Designing a minibinder against a Chrysoperla carnea globin

The target is globin isoform X1 from Chrysoperla carnea, or possibly one domain of it: MDIRRLLQLIMGALMSYIWGPSLPPDYDVPDEKTGISQRDKDNVQQAWELILKKGVREMGISLFSSFFEAYPHNQKFFRTFKDTPISQLSQNSLFRAHSSNIMHAFTGIVGLLDDPEALVETLLKLGSNHRPRNIGKKPFEEFRAALPLWLSKELGSQFDKGKEESWDKILNLAWSIIYQTLLDEKKQDTKES

The starting design is an 83-residue minibinder: SPGRRLRRRRRARARAIARIRRAARSGDPVELFLKRRAAKREIRGFPPEDRPILTSVLTAAYSDAVSAVQEANDGRYDLFAPP

Predicted structure:
Amino acid sequence: MDIRRLLQLIMGALMSYIWGPSLPPDYDVPDEKTGISQRDKDNVQQAWELILKKGVREMGISLFSSFFEAYPHNQKFFRTFKDTPISQLSQNSLFRAHSSNIMHAFTGIVGLLDDPEALVETLLKLGSNHRPRNIGKKPFEEFRAALPLWLSKELGSQFDKGKEESWDKILNLAWSIIYQTLLDEKKQDTKES
Amino acid sequence: SPGRRLRRRRRARARAIARIRRAARSGDPVELFLKRRAAKREIRGFPPEDRPILTSVLTAAYSDAVSAVQEANDGRYDLFAPP
């Protein structure tokens, strides 16, 4: 064995273990408040990167088509395409625009895993924005249930157990924050109708 | 030589900082996300002593850009169209 090759192997191993492009020592350490590790954030973002590489517009159509197939009553909230058969949604320009807008919003939110204060603020606004629109907890729970199923369908074996577990953790946290403003009981100036 | 290696390292770091700041000026959430992912991979290829500085630049550059995008789109992250 060439001494130079052996030294390169040792150097590479040391740099990978201690200093290299490999994982930091605290990569798997959960945050004290959230239970989320850096590995969890990367697992979620890597899955999302794989989704985006399949085409942003195509994935938006796929996501909402899967959601409406699983939970058809939710289509009624989308007045401009509530009566369009699911098989025809990809041809509806308003559906495509909405689906694309949501994919951009979700991409921003998934990216905010690196920016926790901005993430919390964004999720609180999302909940607050939906409260007066009579969108209760159930449509949000159904959308949350649809997300991992859709990821598994689109990514197959690339949506491995680790990614599945990390997505579950992140969705639990995100939905708990959304619910703080979606379900706020401070309706003191309630409707008098 | 040590001097030449140090100069190459400084230039590589400066180029990475410039790329990070340029990418963070995008108004496109998809471009921001993908470029930030690429930057994180690039930073892992730097010597350990450079990584905290580059990570700090990345966080600062993207935190400002994300905050600006969020404020510009306040009330527009509507998962459900209202009835």
């Amino acid at each position: 064995m060439d001494i130079r090759r052996l030294l390169q192997l040792i150097m590479g191993a040391l740099m990978s273990y201690i200093w290299g492009p490999s994982l930091p020592p605290d990569y798997d350490v959960p945050d004290e408040k959230t239970g989320i590790s850096q590995r969890d954030k990367d697992n979620v973002q890597q899955a999302w990167e794989l989704i985006l590489k399949k085409g942003v517009r195509e994935m938006g159509i796929s996501l909402f088509s899967s959601f409406f197939e699983a939970y058809p009553h939710n289509q009624k909230f989308f007045r401009t395409f509530k009566d369009t058969p699911i098989s025809q949604l990809s041809q509806n320009s308003l559906f495509r625009a909405h689906s694309s807008n949501i994919m951009h919003a979700f991409t921003g939110i998934v990216g905010l895993l690196d920016d926790p204060e901005a993430l919390v603020e964004t999720l609180l606004k999302l909940g607050s924005n939906h409260r007066p629109r009579n969108i209760g907890k159930k449509p949000f729970e159904e959308f949350r249930a649809a997300l991992p199923l859709w990821l598994s369908k689109e990514l197959g074996s690339q949506f491995d157990k680790g990614k599945e577990e990390s997505w579950d953790k992140i969705l639990n946290l995100a939905w708990s924050i959304i619910y703080q403003t979606l379900l706020d009981e401070k309706k003191q100036d309630t409707k008098e109708s | 030589s040590p001097g030449r290696r140090l100069r190459r390292r400084r230039r590589a770091r400066a180029r990475a900082i410039a790329r990070i700041r340029r990418a963070a000026r995008s108004g496109d959430p998809v471009e921001l996300f993908l470029k930030r992912r690429a930057a994180k991979r690039e930073i892992r290829g730097f010597p350990p002593e450079d990584r905290p500085i580059l990570t700090s630049v990345l966080t600062a550059a993207y935190s400002d850009a994300v905050s600006a995008v969020q404020e510009a789109n306040d009330g527009r992250y509507d998962l459900f169209a209202p009835p």

The site is mostly helical. The binder's second helix lies along target Q45, E49 and T107, its third passes target L112 and T122, and its tail reaches target H130 and several phenylalanines. All structures and outcomes here are computed, not measured. Each mutant is made from and compared with the working design, the best so far, and its replacements are kept only where stated.

1. What happens with F33L+R41Y+R51M, when F33 nestles against target W48, L52 and V110, R41 pairs with target E49, and R51 grazes target P21? Predicted affinity falls sharply. No reliable binding arrangement emerges, so contacts cannot tell us which replacement is responsible.

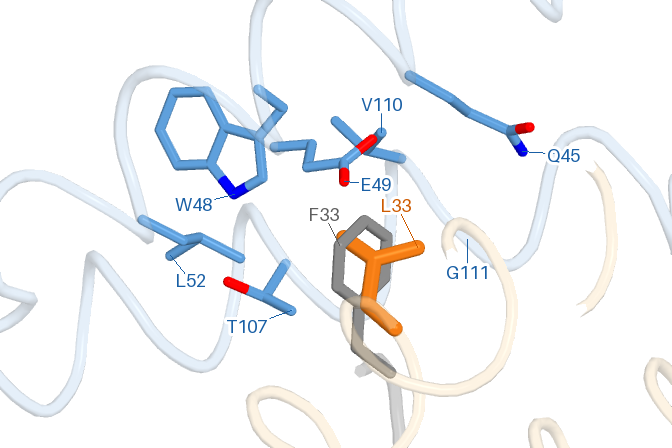
F33L is shown by target W48, L52 and V110, with the old side chain gray, the new one orange and target residues blue. Each close-up shows one of several predicted models, with close polar atoms joined by dashes; the text goes by what most predictions agree on, which may be fewer bonds.

2. How does P29N+V30S fare, given that both old residues touch target H104, and V30 also meets target V56 and T107? Predicted affinity holds about level. N29 hydrogen-bonds to the backbone of target H104 and S30 rests on target L52, perhaps offsetting lost nonpolar contact.

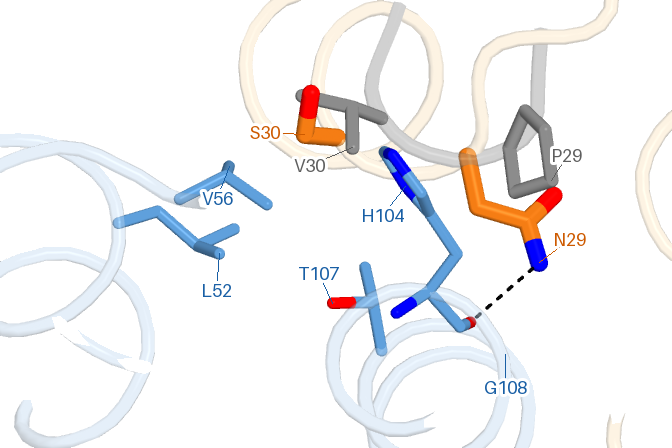
P29N+V30S is shown near target L52, V56, H104 and T107.

3. R37 forms salt bridges with target D42 and E49, while S67 has no steady partner; what does R37Q+S67L do? Predicted affinity increases, and this becomes the working design. Q37 lies against target Q45 and E49 without the bridges, L67 brushes target A118 and T122, and binder T59 and S63 engage target D115. The third helix may sit better, though neither replacement can be credited alone.

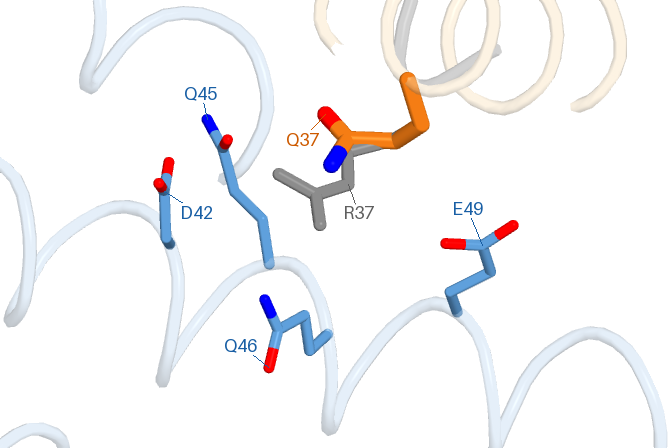
R37Q is shown with target D42, Q45 and E49.

4. What of L67D+D74Q+L79V, where L67 skims target A118, D74 pairs with target K125, and L79 sits among target F64, F140 and F143? The mutant comes out behind in the prediction. D67 finds no partner, Q74 loses the salt bridge, and V79 meets target F106 but leaves F64 and F140. Any of these losses could contribute.

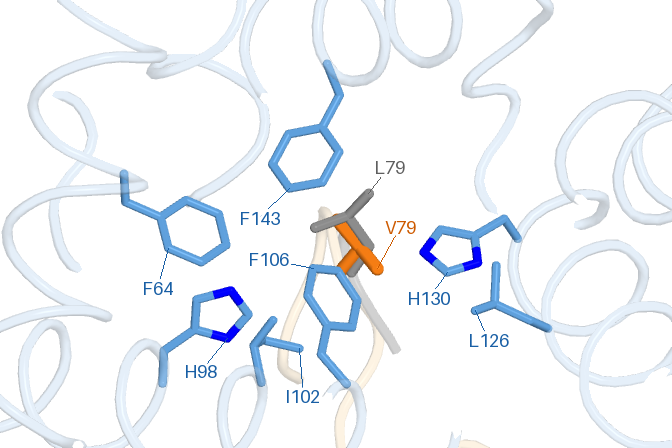
L79V is shown among target F64, F106, H130 and F143.

5. R41 pairs with target E49, L79 touches target F140, and A81 grazes target F78; where does R41Y+L79I+A81V lead? To a far poorer predicted binder. It cannot be placed on the target with confidence, so the cause stays open.

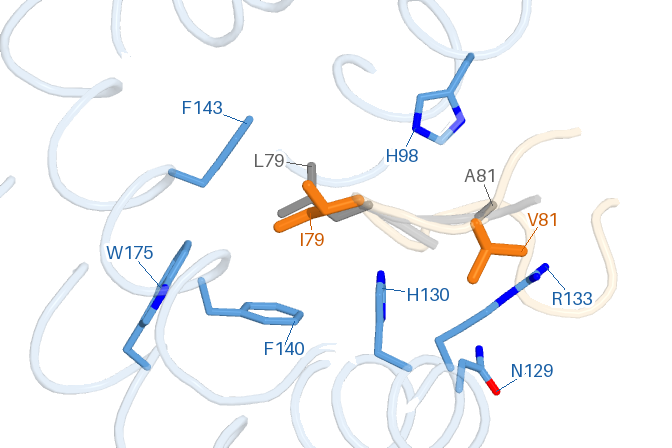
L79I+A81V is shown near target H98, H130, R133 and F140.

6. What follows from V66A+Y77H+F80L, with V66 against target L112, Y77 against target H104 and A105, and F80 among target F67, F77 and F78? Predicted affinity decreases greatly. A66 scarcely reaches its partner, H77 shifts to target K125, and L80 loses target F77 and F78. Lost aromatic packing is a plausible cause, though not isolated.

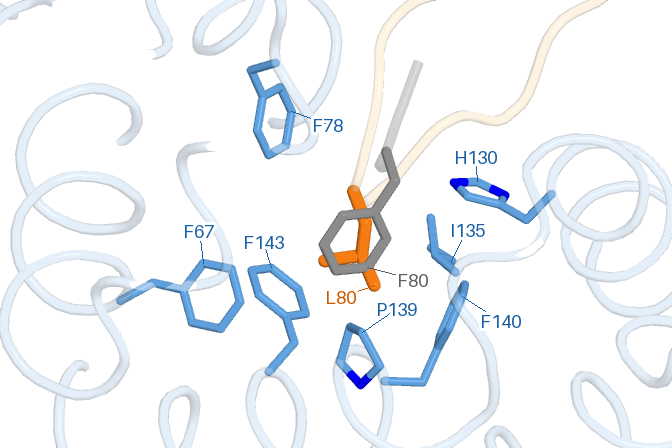
F80L is shown among target F67, F78, I135 and F140.

7. R36 makes a salt bridge with target D114, and R51 has no lasting contact; how does R36N+R51T compare? Predicted affinity is essentially unchanged. N36 only brushes target D114 and T51 stays free, suggesting that this bridge is dispensable.

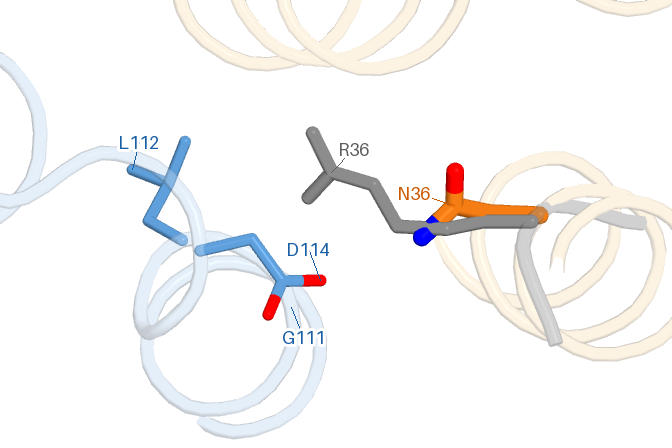
R36N is shown beside target G111, L112 and D114.

8. What does Q70A+Y77L+D78F bring, when Q70 hydrogen-bonds to target T122, Y77 covers target A105, and D78 pairs with target R133? Predicted affinity falls. A70 loses contact, L77 moves to target K125 and N129, and F78 touches target N129 and H130 without a salt bridge. The missing polar side chains may explain it.

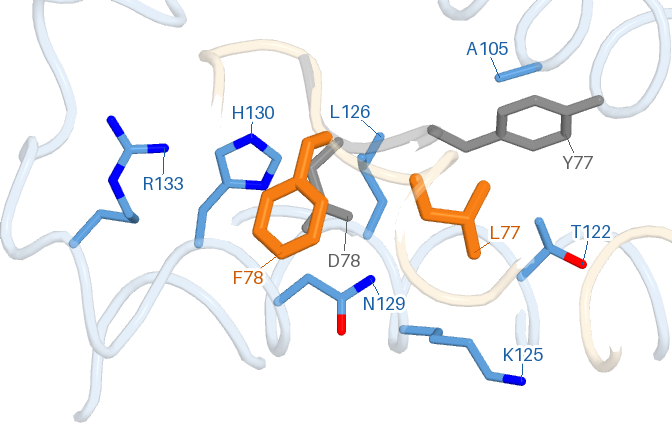
Y77L+D78F is shown with target A105, K125, N129 and R133.

9. Q37 lies on target Q45 and E49, K40 bridges target D42 and D114, and F80 occupies the target's aromatic pocket; what about Q37F+K40A+F80Y? It comes out far behind in the prediction. With no dependable model of the complex, we cannot assign the blame.

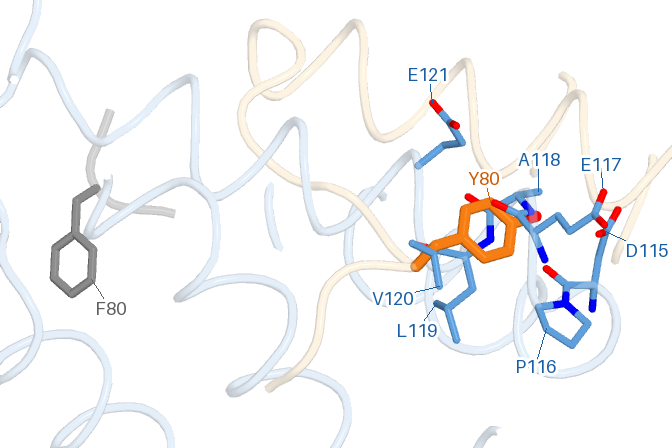
F80Y is shown with the mutant laid onto the working design's pose, alongside target D115 through E121.

10. How does P29Q+K40N+R44Y turn out, where P29 touches target H104, K40 pairs with target D42 and D114, and R44 also pairs with D42? It is a poorer predicted binder. Q29 keeps its partner, N40 has none, and Y44 meets target P21. The new packing may be too little to repay the lost salt bridges.

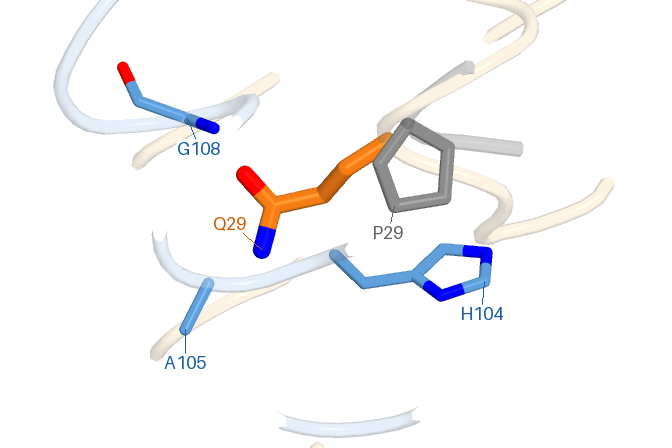
P29Q is shown by target H104, A105 and G108.

11. F33 spans a patch from target Q45 to G111, and S63 hydrogen-bonds to target D115; what should we expect of F33L+S63N? Predicted affinity falls steeply. L33 retains target W48, L52 and T107 but loses Q45, E49, V110 and G111, while N63 bonds to the backbone of target D114. Leucine probably underfills the patch, although N63 may share responsibility.

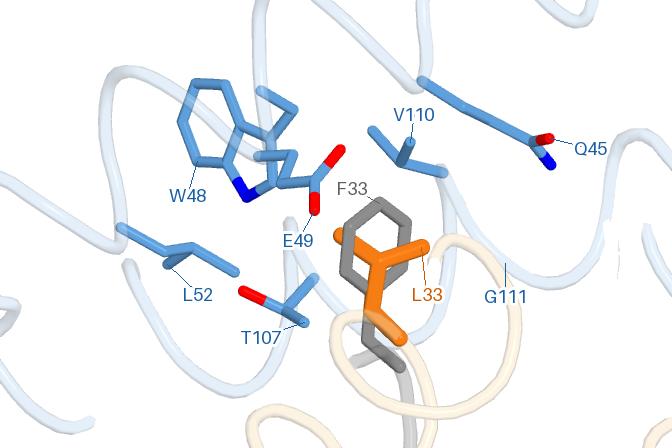
F33L is shown with target Q45, W48, L52, T107 and V110.

12. And Q70V+L79F, given that Q70 bonds to target T122 and L79 contacts target F64, F140 and F143? Predicted affinity decreases. V70 has no steady contact, while F79 leaves target F64 and adds I102, F106, L126 and W175. The ring may fit less well despite its wider reach, or the lost hydrogen bond may go uncompensated.

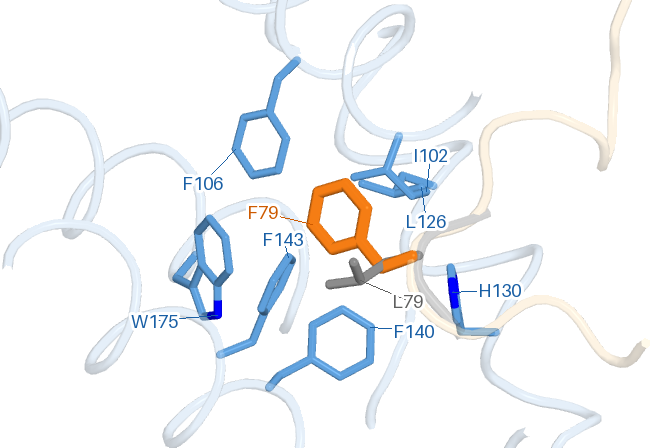
L79F is shown among target I102, F106, L126 and W175.

13. R41 pairs with target E49, Q70 bonds to target T122, and A81 skims target F78; what comes of R41Q+Q70F+A81S? The prediction is roughly a tie. Q41 loses its bridge, F70 spreads over target A105, G108, I109 and T122, and S81 settles on target F78. New packing may balance the lost polar bonds.

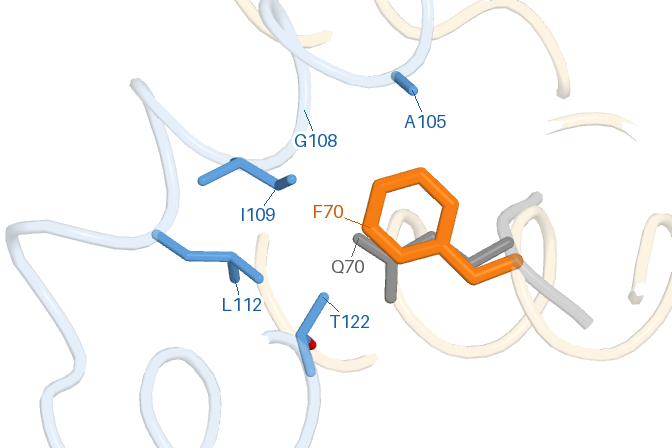
Q70F is shown near target A105, G108, I109 and T122.

14. What does V30N+D78W change, with V30 against target L52 and V56, and D78 bonded to target N129 and R133? This mutant comes out behind in the prediction. N30 adds hydrogen bonds to target H104 and T107, while W78 keeps its neighbours but loses its hydrogen bond and salt bridge. As with mutant 8, bulk seems a poor substitute for the charge.

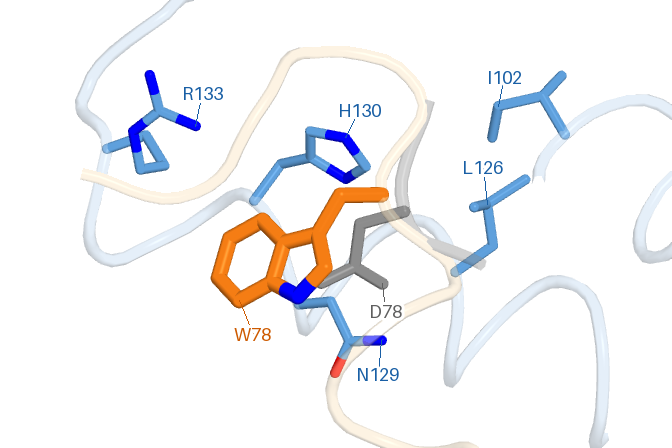
D78W is shown beside target N129, H130 and R133.

15. K40 and R44 both pair with target D42, and K40 also with target D114; how does K40N+R44W do? Predicted affinity stays about the same. N40 is unengaged, but W44 lies across target P21, L23, P24 and Y27. This broader packing may compensate where the tyrosine of mutant 10 does not, although that mutant also carries P29Q.

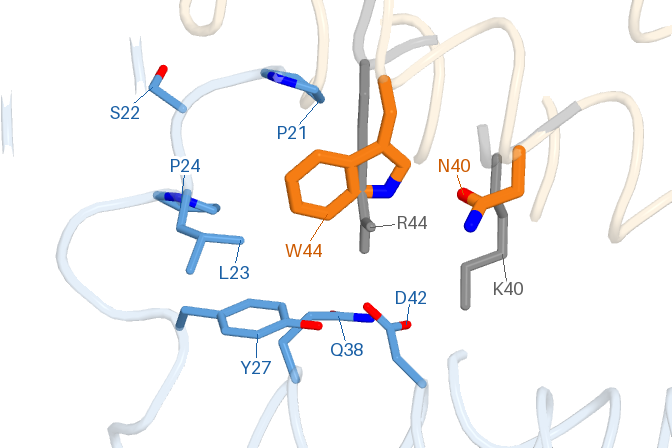
K40N+R44W is shown with target P21, L23, Y27 and D42.

16. What about R36Y+A39R+Y62H, where R36 pairs with target D114 and neither A39 nor Y62 has a steady partner? Predicted affinity rises, making this the working design. Y36 hydrogen-bonds to target D114, H62 meets target G111, and binder Q37 gains a bond to target Q45, while R39 stays free. The added contacts may help, but their shares cannot be separated.

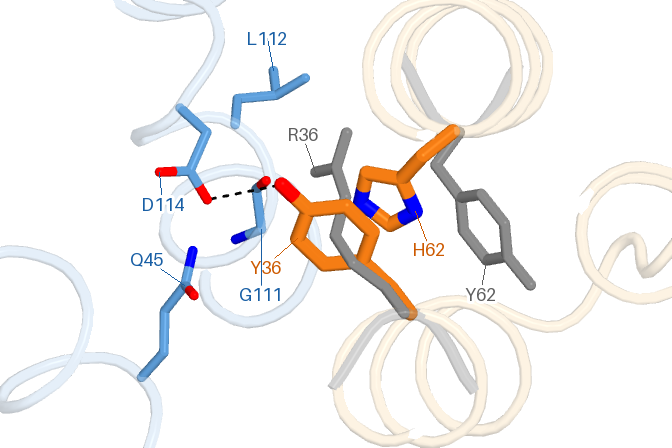
R36Y+Y62H is shown near target Q45, G111 and D114.

17. F33 covers the patch around target W48, and V66 touches target G108 and L112; where does F33Y+V66S land? About level in the prediction. Y33 keeps the ring's contacts and bonds to the backbone of target Q45, while S66 only grazes its partners. The effects may both be small, or may cancel.

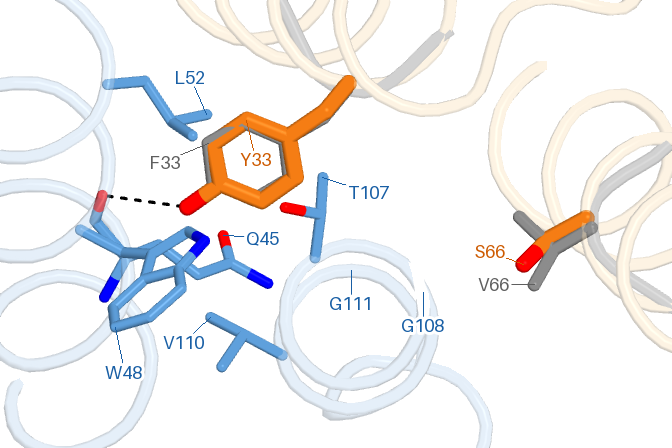
F33Y+V66S is shown with target Q45, W48, L52 and G108.

18. What results from F33Y+R44G+F80Y, with F33 by target W48, R44 on target L23 and D42, and F80 in the aromatic pocket? Predicted affinity hardly moves. G44 loses contact, while both tyrosines preserve the packing and add hydrogen bonds, Y33 to the backbone of target Q45, and Y80 to target N74 and the P139 backbone. Both sites seem to accept a hydroxyl, so F80Y alone probably does not explain mutant 9.

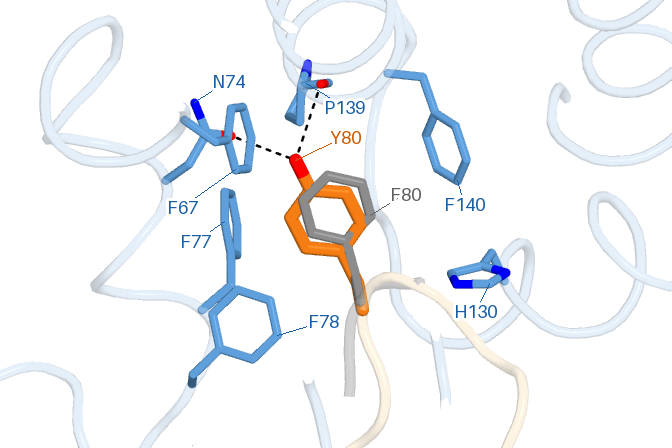
F80Y is shown among target F67, N74, F78 and P139.

The best design is mutant 16, which carries R36Y+R37Q+A39R+Y62H+S67L and is a far better predicted binder than the start: SPGRRLRRRRRARARAIARIRRAARSGDPVELFLKYQARKREIRGFPPEDRPILTSVLTAAHSDAVLAVQEANDGRYDLFAPP

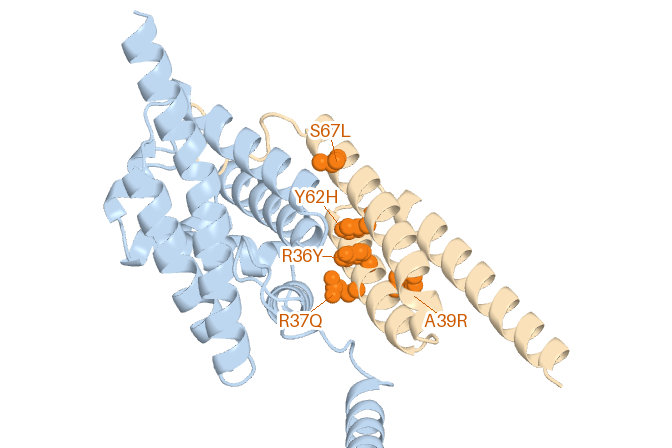
The whole final complex is shown with the target pale blue, the binder pale orange and side chains that differ from the start as orange spheres.

So what does this target want? The predictions favor aromatic rings at binder positions 33 and 80, the first against target W48 and L52, the second among the target's phenylalanines. Tyrosine appears acceptable at both, whereas every mutant with leucine at either falls far behind. In the binder's tail they also favor keeping Y77, leucine at 79, and aspartate at 78 facing target R133.

Along the binder's helices, the favored set includes Y36 and Q37 as hydrogen-bond partners, with H62 and L67 against target G111 and A118. The salt bridges of the second helix look negotiable, but removing those of binder K40 and R44 together is best avoided unless broad packing takes their place. Because every mutant combines replacements, each of these preferences remains an inference.